# Mutations in a minibinder against an SMI1/KNR4 family protein

The target is an SMI1/KNR4 family protein.

Target sequence: MSIKEFLDNYKNSFDKRSKAFIEECISYGMTEKEAKRYAKQKIFPGSIVDKIPTLDTSIYQTVTPQLKDRFLYAGSWKEIGETFLSIDAMIKLANKPKFKKWVKSMRENWEDSAPWIYLDKQLSVISVMSEDEGDYTLAVWNNPVEPEIWRYSGQSEQKFKDLLGWLNWLNGN

Starting binder sequence: MKIEVSNKKTGIKPSFERAPDDPDILIFTYILPDGKELTLIKKPPFNDREASDFAKVIAEEIEKRL

The predicted pose of the binder on its target:
């Protein structure tokens, strides 16, 4: 299955995913208006990308086929709980003091995390779930064919072989 | 088995796990700032990412009602 096919499935599943989420929020006692905030999806036009910024923003990695297709599909993709970053947003985030503090904290306090193992030039931040919570997804440039994808949410770390693996997980597999 | 959910916006610490006898049953635990626990047991059609997002949203709602 291609990157485009996964992203088409994720895009087309949004109405079902958001309806189920909204229904559970309402069953807890939220108002429909409050719950519907999660029914918003915005996908921005894609483009051809040749290079991917790393956390060392003077250094770029050569785009790999799966990442090229991701950016061709969408420049960025915003939903509540997940933002696939644009190239510009990746650079901006890598330079933010709060994000740099998160990277430093991971290097100091989380043995075997990606920031602990790899240099800034070997990491890219590709998605944000929450800046306030410190929930980020990184591309780890440890493989010339496709980078691994490591997802950080709270005290949780999830590793995916490549972008397709991460997208498959997002689709519920 | 137990997944801790990041939530720095509130003083509430959410987590969830799937019931050992039925993986479709999600058991959410919310540790309040005073140390009390709230438990929410539901059977939604959620994967783990959706369960985490739901846990965060409900933690914010719990805080509003304290």
């Amino acid at each position: 299955m291609s990157i485009k096919e996964f992203l088409d499935n994720y895009k087309n599943s949004f109405d079902k995913r958001s309806k189920a989420f909204i229904e559970e929020c309402i069953s807890y006692g939220m108002t429909e208006k409050e719950a519907k905030r999660y029914a918003k999806q915005k996908i921005f036009p894609g483009s051809i990308v040749d290079k991917i910024p790393t956390l060392d923003t003077s250094i770029y990695q050569t785009v790999t086929p799966q990442l090229k297709d991701r950016f061709l599909y969408a420049g960025s993709w915003k939903e509540i709980g997940e933002t696939f970053l644009s190239i510009d947003a990746m650079i901006k985030l890598a330079n933010k003091p709060k994000f740099k503090k998160w990277v430093k904290s991971m290097r100091e306090n989380w043995e075997d995390s990606a920031p602990w193992i790899y240099l800034d030039k070997q990491l890219s931040v590709i998605s944000v779930m929450s800046e306030d919570e410190g929930d980020y997804t990184l591309a780890v440039w440890n493989n010339p064919v496709e980078p691994e994808i490591w997802r950080y949410s709270g005290q949780s770390e999830q590793k995916f072989k490549d972008l397709l693996g991460w997208l498959n997980w997002l689709n519920g597999n | 088995m137990k997944i801790e959910v990041s939530n720095k916006k509130t003083g509430i610490k959410p987590s969830f796990e799937r019931a050992p006898d039925d993986p479709d049953i999600l058991i959410f635990t919310y540790i309040l700032p005073d140390g009390k626990e709230l438990t929410l047991i539901k059977k939604p059609p959620f994967n783990d990412r959706e369960a985490s997002d739901f846990a965060k949203v409900i933690a914010e709602e719990i805080e509003k009602r304290l």

Each effect reported here rests on a prediction of the interface, so structures and outcomes alike are computed, not measured.

## Asn47Thr

Is the binder with the loop mutation Asn47Thr predicted to bind better or worse than its parent, the best design so far?

Result: Worse. Binder Asn47 rests against target Gly172, whereas the mutant cannot be placed reliably on the target. Threonine branches close to the backbone and may suit this loop less well. The starting design remains the parent.

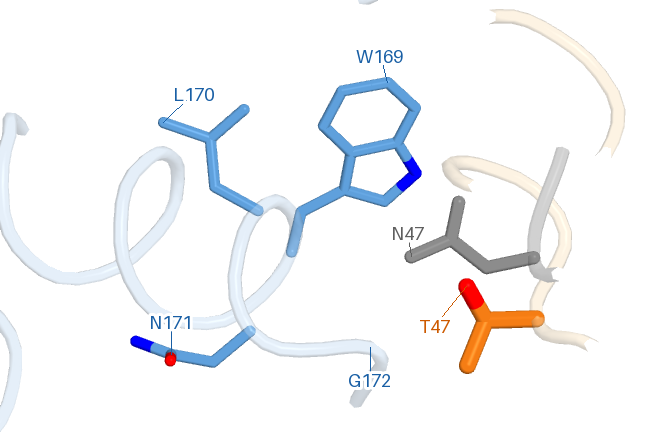
Asn47Thr, with the old side chain in gray, the new one in orange, and target Trp169, Leu170, Asn171 and Gly172 in blue. Throughout, dashed lines are the polar contacts of just the one model drawn; the description keeps to bonds found in a majority of the models.

## Ser6Asp

Does Ser6Asp, in the binder's N-terminal loop, weaken predicted binding?

Result: Yes, it does, and the mutation is dropped. Binder Ser6 hydrogen-bonds to target Glu133 and Asp135. The mutant's position is uncertain, but aspartate would replace a hydrogen-bond donor with a negative charge beside these acids, making repulsion a likely cause.

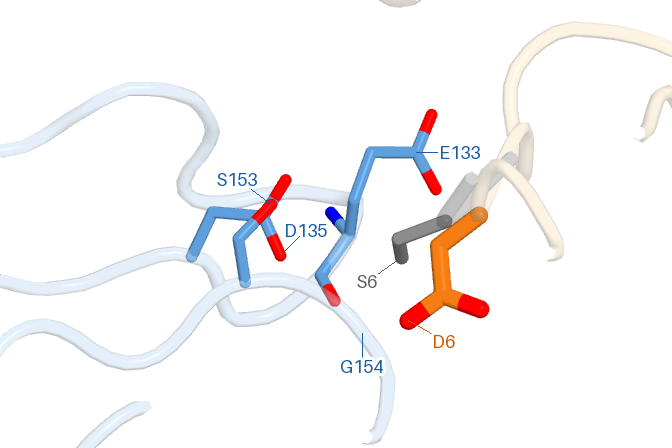
Ser6Asp beside target Glu133, Asp135, Ser153 and Gly154.

## Ile58Leu

What would you expect from Ile58Leu in the binder's helix?

Result: Expect weaker binding, so the parent stands. Binder Ile58 lies against target Tyr28, and the leucine mutant has no dependable bound arrangement. Both side chains are hydrophobic and equal in size, which suggests that shape matters here.

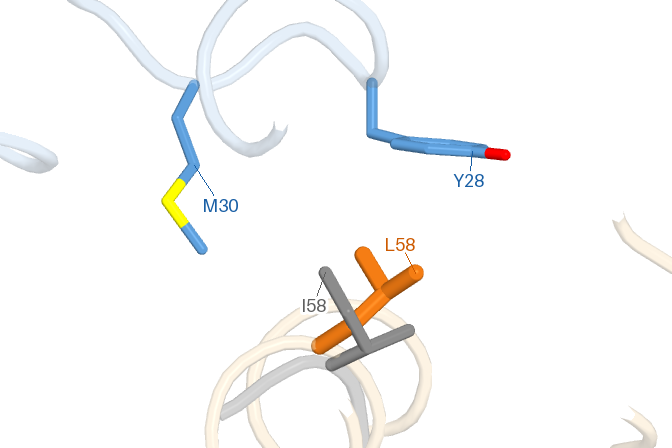
Ile58Leu with target Tyr28 and Met30.

## Phe54Leu

If the helix mutation Phe54Leu were the only difference from the parent, would predicted binding remain the same?

Result: No, it would decrease. Binder Phe54 nestles against target Phe21, Glu24 and Cys25. The mutant's contacts are unresolved, but the smaller leucine probably covers this patch of target helix less fully than an aromatic ring. Phe54 stays.

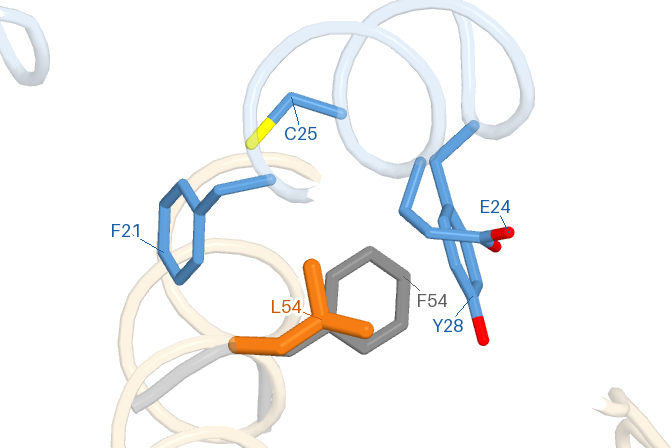
Phe54Leu with target Phe21, Glu24, Cys25 and Tyr28.

## Lys42Val

Is the Lys42Val mutant, altered in the binder's third strand, likely to gain or lose affinity?

Result: It is predicted to lose a great deal. Binder Lys42 forms a salt bridge with target Glu24 and a hydrogen bond to target Ser27. Valine's short, nonpolar side chain can supply neither, which may be why the mutant finds no clear placement. It is discarded.

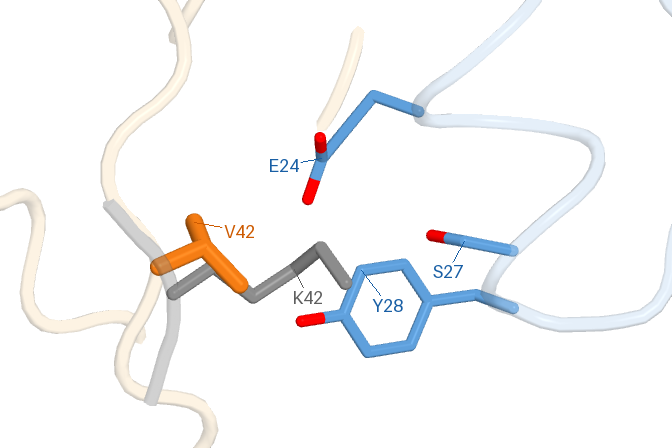
Lys42Val with target Glu24, Ser27 and Tyr28.

## Phe46Ser

Does Phe46Ser, in the loop before the binder's helix, leave predicted binding better or worse?

Result: Far worse, and the parent is kept. The ring of binder Phe46 covers target Ala20, Phe21 and Glu24. Small, polar serine presumably gives up most of that packing, although the mutant's modelled position is too uncertain to show it.

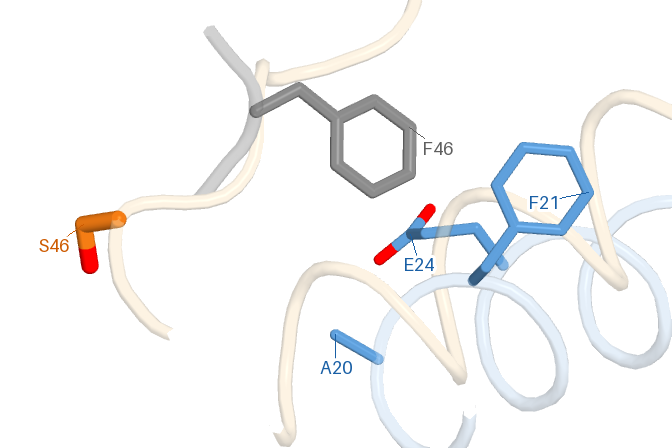
Phe46Ser laid onto the parent's pose, with target Ala20, Phe21 and Glu24.

## Lys42Ile

Does the strand mutation Lys42Ile make this a weaker binder in the prediction?

Result: Yes, it is predicted to be much weaker. Isoleucine cannot reproduce lysine's salt bridge to target Glu24 or its hydrogen bond to target Ser27, and no reliable complex emerges. Together with valine, this suggests that branched hydrophobic residues are poor substitutes for a long, positive one here. Lys42 stays.

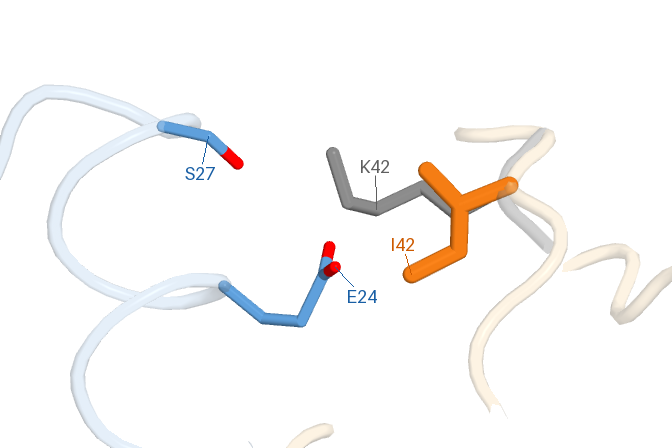
Lys42Ile laid onto the parent's pose, with target Glu24 and Ser27.

## Asp48Asn

What would you expect if Asp48Asn were applied at the start of the binder's helix?

Result: Expect much stronger binding. Binder Asp48 has no consistent partner on the target. Asn48 lies against target Trp169 and hydrogen-bonds to the backbone of Trp169 and Gly172, while its own backbone bonds to that of target Leu170 and Gly172. The likely reason is that an amide can donate hydrogen bonds to backbone carbonyls, which a carboxylate cannot.

Elsewhere, binder Ile3, Glu4 and Ser6 gain contacts with target Gln158, Ser156 and Glu133, respectively. Binder Lys9 lets go of target Asp132 and Glu133, and binder Lys42 loses its bond to target Ser27. This mutant becomes the parent.

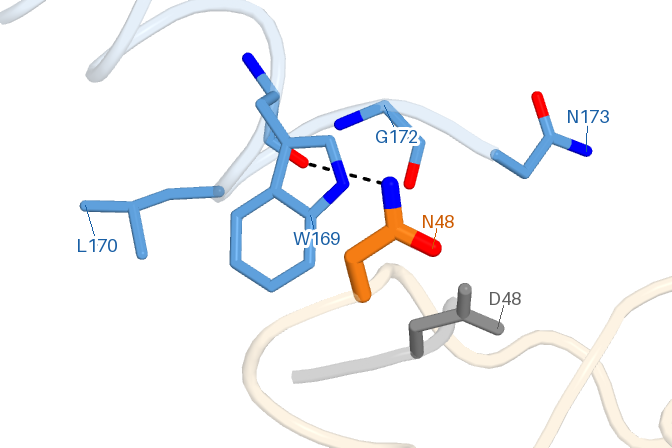
Asp48Asn with target Trp169, Leu170, Gly172 and Asn173.

## Arg18Met

If Arg18Met, in the binder's first strand, were the only difference from the new parent, would predicted binding remain the same?

Result: No, it would fall sharply. Binder Arg18 leans on target Asn173, and the mutant has no well-defined position. That modest contact does not explain so large a loss. Arg18 is retained.

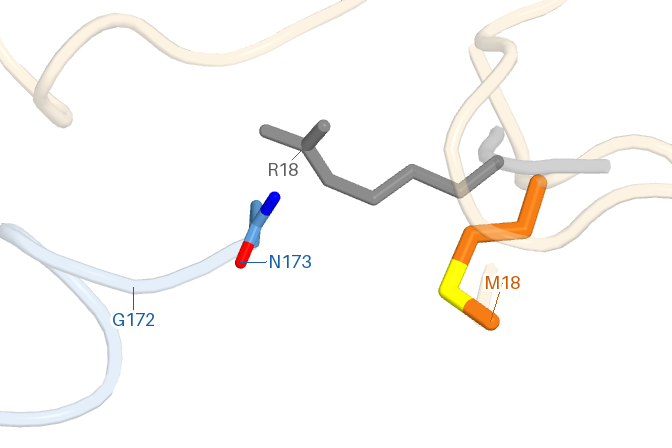
Arg18Met laid onto the parent's pose, with target Gly172 and Asn173.

## Glu4Asn

Is Glu4Asn, in the binder's N-terminal loop, likely to raise or lower affinity?

Result: Likely neither; predicted affinity holds. Binder Glu4 uses its backbone to hydrogen-bond to target Ser156, while Asn4 touches target Gly154 instead. Binder Ser6 gains a hydrogen bond to target Ser153, but binder Ile3 and Arg49 lose their packing against target Gln158 and Glu82, respectively. These shifts may cancel, and the mutation is not carried forward.

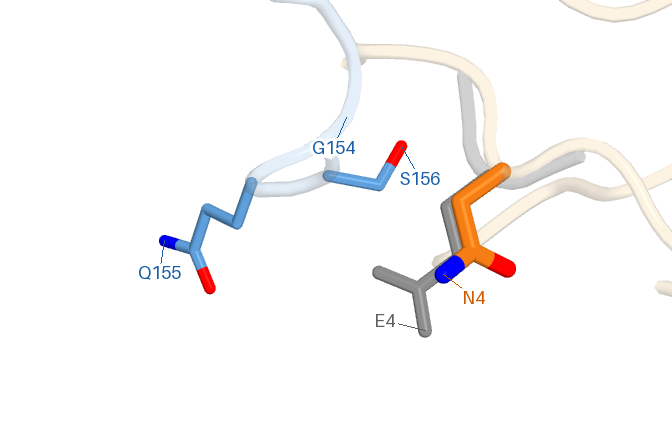
Glu4Asn with target Gly154, Gln155 and Ser156.

## Asp24Tyr

Does the loop mutation Asp24Tyr leave the binder binding better or worse than the parent?

Result: Neither; modelled binding looks about equal. Binder Asp24 hydrogen-bonds to target Asn173, and tyrosine rests against the same residue, apparently an even trade. Binder Lys56 gains a salt bridge to target Asp135, while binder Arg49 and Asp53 lose packing against target Glu82 and Tyr38, respectively. The parent is unchanged.

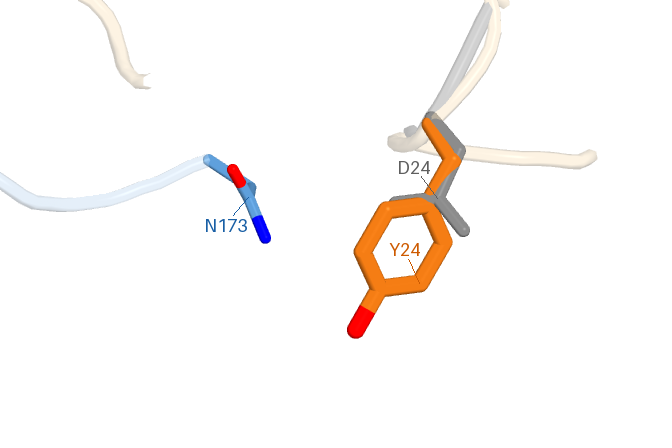
Asp24Tyr with target Asn173.

## Glu50Leu

Does Glu50Leu, early in the binder's helix, weaken predicted binding?

Result: Yes, greatly, and it is set aside. Like binder Glu50, leucine lies against target Arg17 and Phe21, but it cannot keep the salt bridge to Arg17. Binder Arg49 also trades its salt bridge to target Glu79 for a bond to that residue's backbone, and binder Asp53 leaves target Tyr38. New packing elsewhere, against target Ala20 and Tyr28, does not compensate, suggesting that charge pairing matters here.

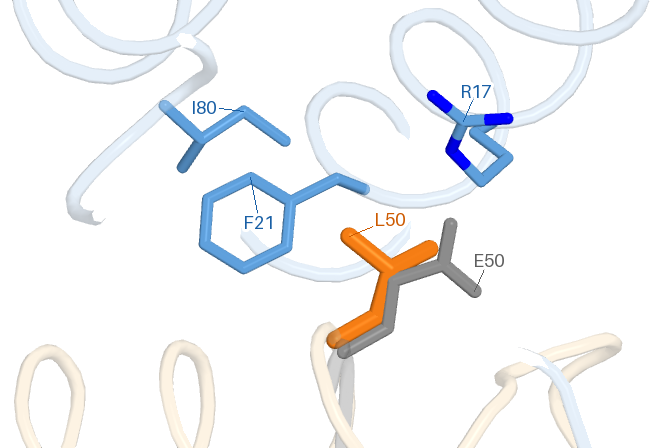
Glu50Leu with target Arg17, Phe21 and Ile80.

## Arg49Met

What would you expect from Arg49Met, near the start of the binder's helix?

Result: Expect much weaker binding. Binder Arg49 forms a salt bridge with target Glu79, hydrogen-bonds to target Tyr10 and the Ile80 backbone, and lies along target Glu82 and Leu170. Its backbone also bonds to that of Leu170. The mutant cannot be positioned with confidence, so it is unclear whether losing arginine or accommodating methionine is the trouble. The parent stands.

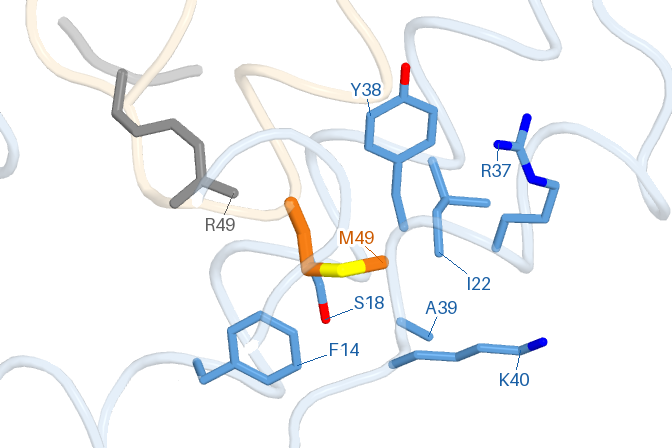
Arg49Met laid onto the parent's pose, with target residues including Phe14, Ser18, Ile22 and Tyr38.

## Ile3Thr

If Ile3Thr, in the N-terminal loop, were the only change to the parent, would predicted binding remain the same?

Result: No, it would decrease. Binder Ile3 sits against target Gln158, whereas threonine only grazes target Arg151, Gln158 and Trp169. Hydrogen bonds from binder Glu4 to target Ser156 and from binder Arg49 to target Ile80 also disappear. The larger, more hydrophobic isoleucine probably helps hold the loop down, and it is kept.

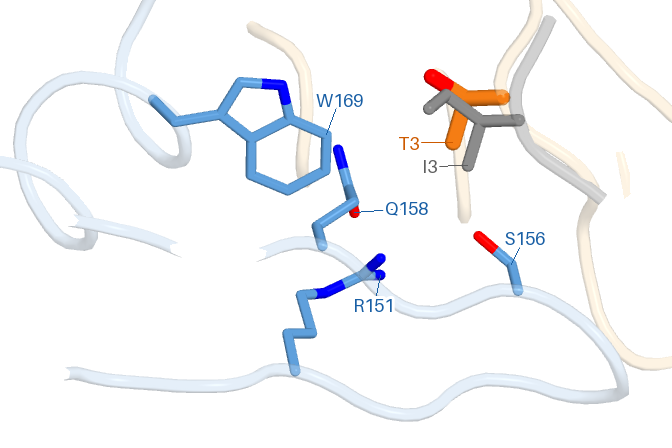
Ile3Thr with target Arg151, Ser156, Gln158 and Trp169.

## Phe46Ile

Is the loop mutant Phe46Ile likely to gain or lose affinity?

Result: It is predicted to lose heavily and is dropped. In this parent, binder Phe46 presses against target Phe21 and Glu24, while the mutant yields no trustworthy placement. Since serine also fares badly, the position seems to need the ring's size or flat shape, beyond hydrophobicity alone.

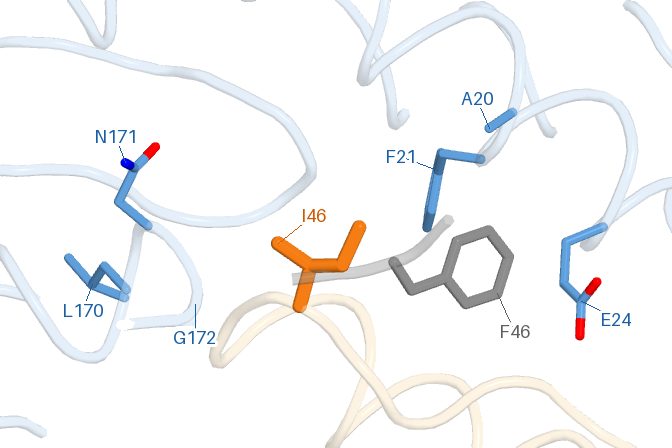
Phe46Ile with target residues including Ala20, Phe21, Glu24 and Leu170.

## Glu4Gln

Does the loop mutation Glu4Gln leave binding better or worse than the parent's?

Result: Neither; computed binding is about equal, so Glu4 stays. Binder Gln4 keeps the hydrogen bond from its backbone to target Ser156. As with asparagine, removing the charge makes little difference, probably because this position works mainly through its main chain.

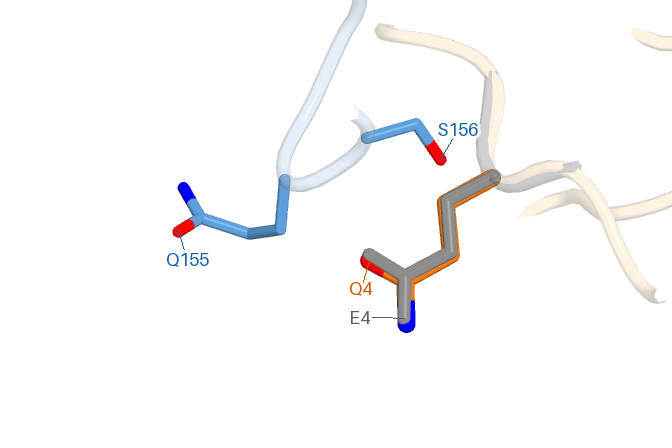
Glu4Gln with target Gln155 and Ser156.

## Asn48Gln

Does Asn48Gln, at the start of the helix, make the design a weaker binder?

Result: Yes, it is predicted to be far weaker. Binder Asn48 hydrogen-bonds through its side chain to the backbone of target Trp169 and Gly172, but the mutant's bound geometry is uncertain. Glutamine carries the same amide one carbon farther out, which probably puts it out of register with those partners. Asn48 is retained.

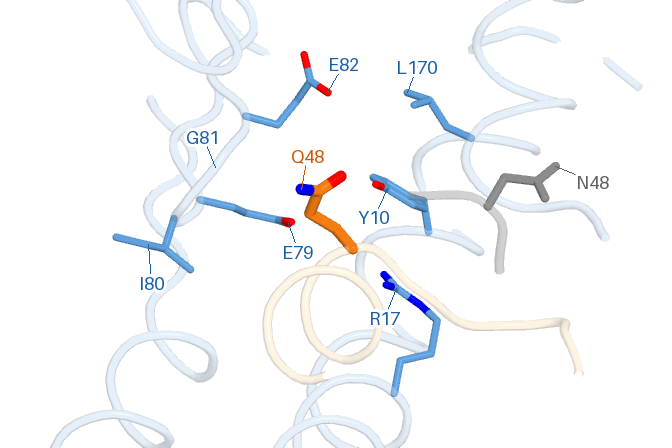
Asn48Gln laid onto the parent's pose, with target residues including Tyr10, Arg17, Glu79 and Leu170.

## Arg49Ala

What would you expect if the helix mutation Arg49Ala were applied to the parent?

Result: Expect stronger binding. Binder Ala49 gives up arginine's contacts with target Tyr10, Glu79, Ile80 and Glu82, yet keeps the packing and backbone hydrogen bond with target Leu170. The backbones of binder Glu4 and Ser6 gain bonds to target Ser153 and Asp135, respectively. Binder Pro45 meets target Ala20, while binder Asp53 leaves target Tyr38.

Arginine's side-chain contacts thus appear dispensable. Small, helix-favoring alanine may let the binder settle more comfortably, whereas methionine may keep the bulk without the polar contacts that offset it. The mutation is carried forward.

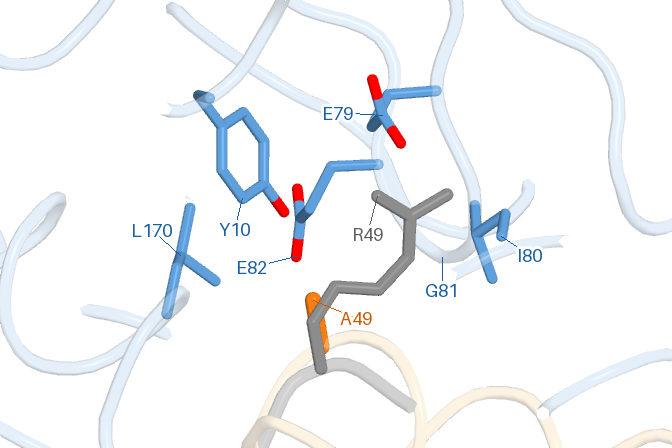
Arg49Ala with target Tyr10, Glu79, Ile80, Gly81, Glu82 and Leu170.

## Asp48Asn/Arg49Ala

The best design overall is Asp48Asn/Arg49Ala, which is predicted to bind far better than the starting design and has a confidently modelled interface.

Final binder sequence: MKIEVSNKKTGIKPSFERAPDDPDILIFTYILPDGKELTLIKKPPFNNAEASDFAKVIAEEIEKRL

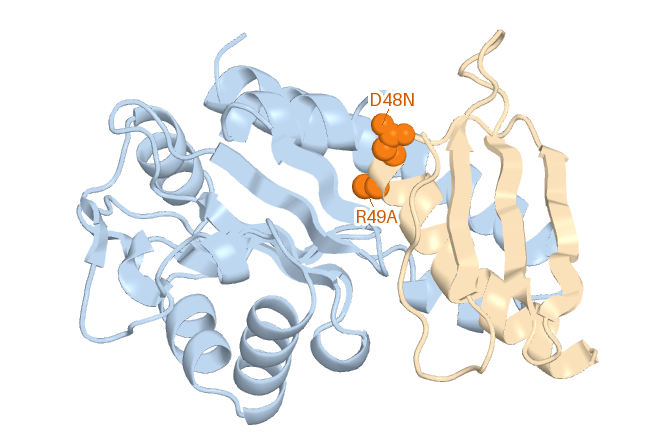
The whole final complex, with the target in pale blue, the binder in pale orange and the Asp48Asn/Arg49Ala side chains as orange spheres.

## What this target wants from a binder

The predictions favor a binder helix whose first turn fits closely against the target backbone from Trp169 to Gly172. Asparagine suits binder position 48 far better than charged aspartate or longer glutamine. At position 49, alanine does better than arginine, and methionine does far worse.

Along the target helix from Ala20 to Tyr28, they favor aromatic rings at binder positions 46 and 54 and isoleucine at 58. Isoleucine is also preferred to threonine at binder position 3, against target Gln158. Shape seems to count, since even swaps between hydrophobic residues lower predicted binding.

The favored polar pairings are binder Lys42 with target Glu24, binder Glu50 with target Arg17, and binder Ser6 with target Glu133 and Asp135. Binder Arg18 and Asn47 are also worth keeping, for less clear reasons, while positions 4 and 24 tolerate the mutations tried. The predictions argue against making binder Lys42 or Glu50 hydrophobic, removing the rings of Phe46 or Phe54, and putting a negative charge at position 6 beside the target's acids.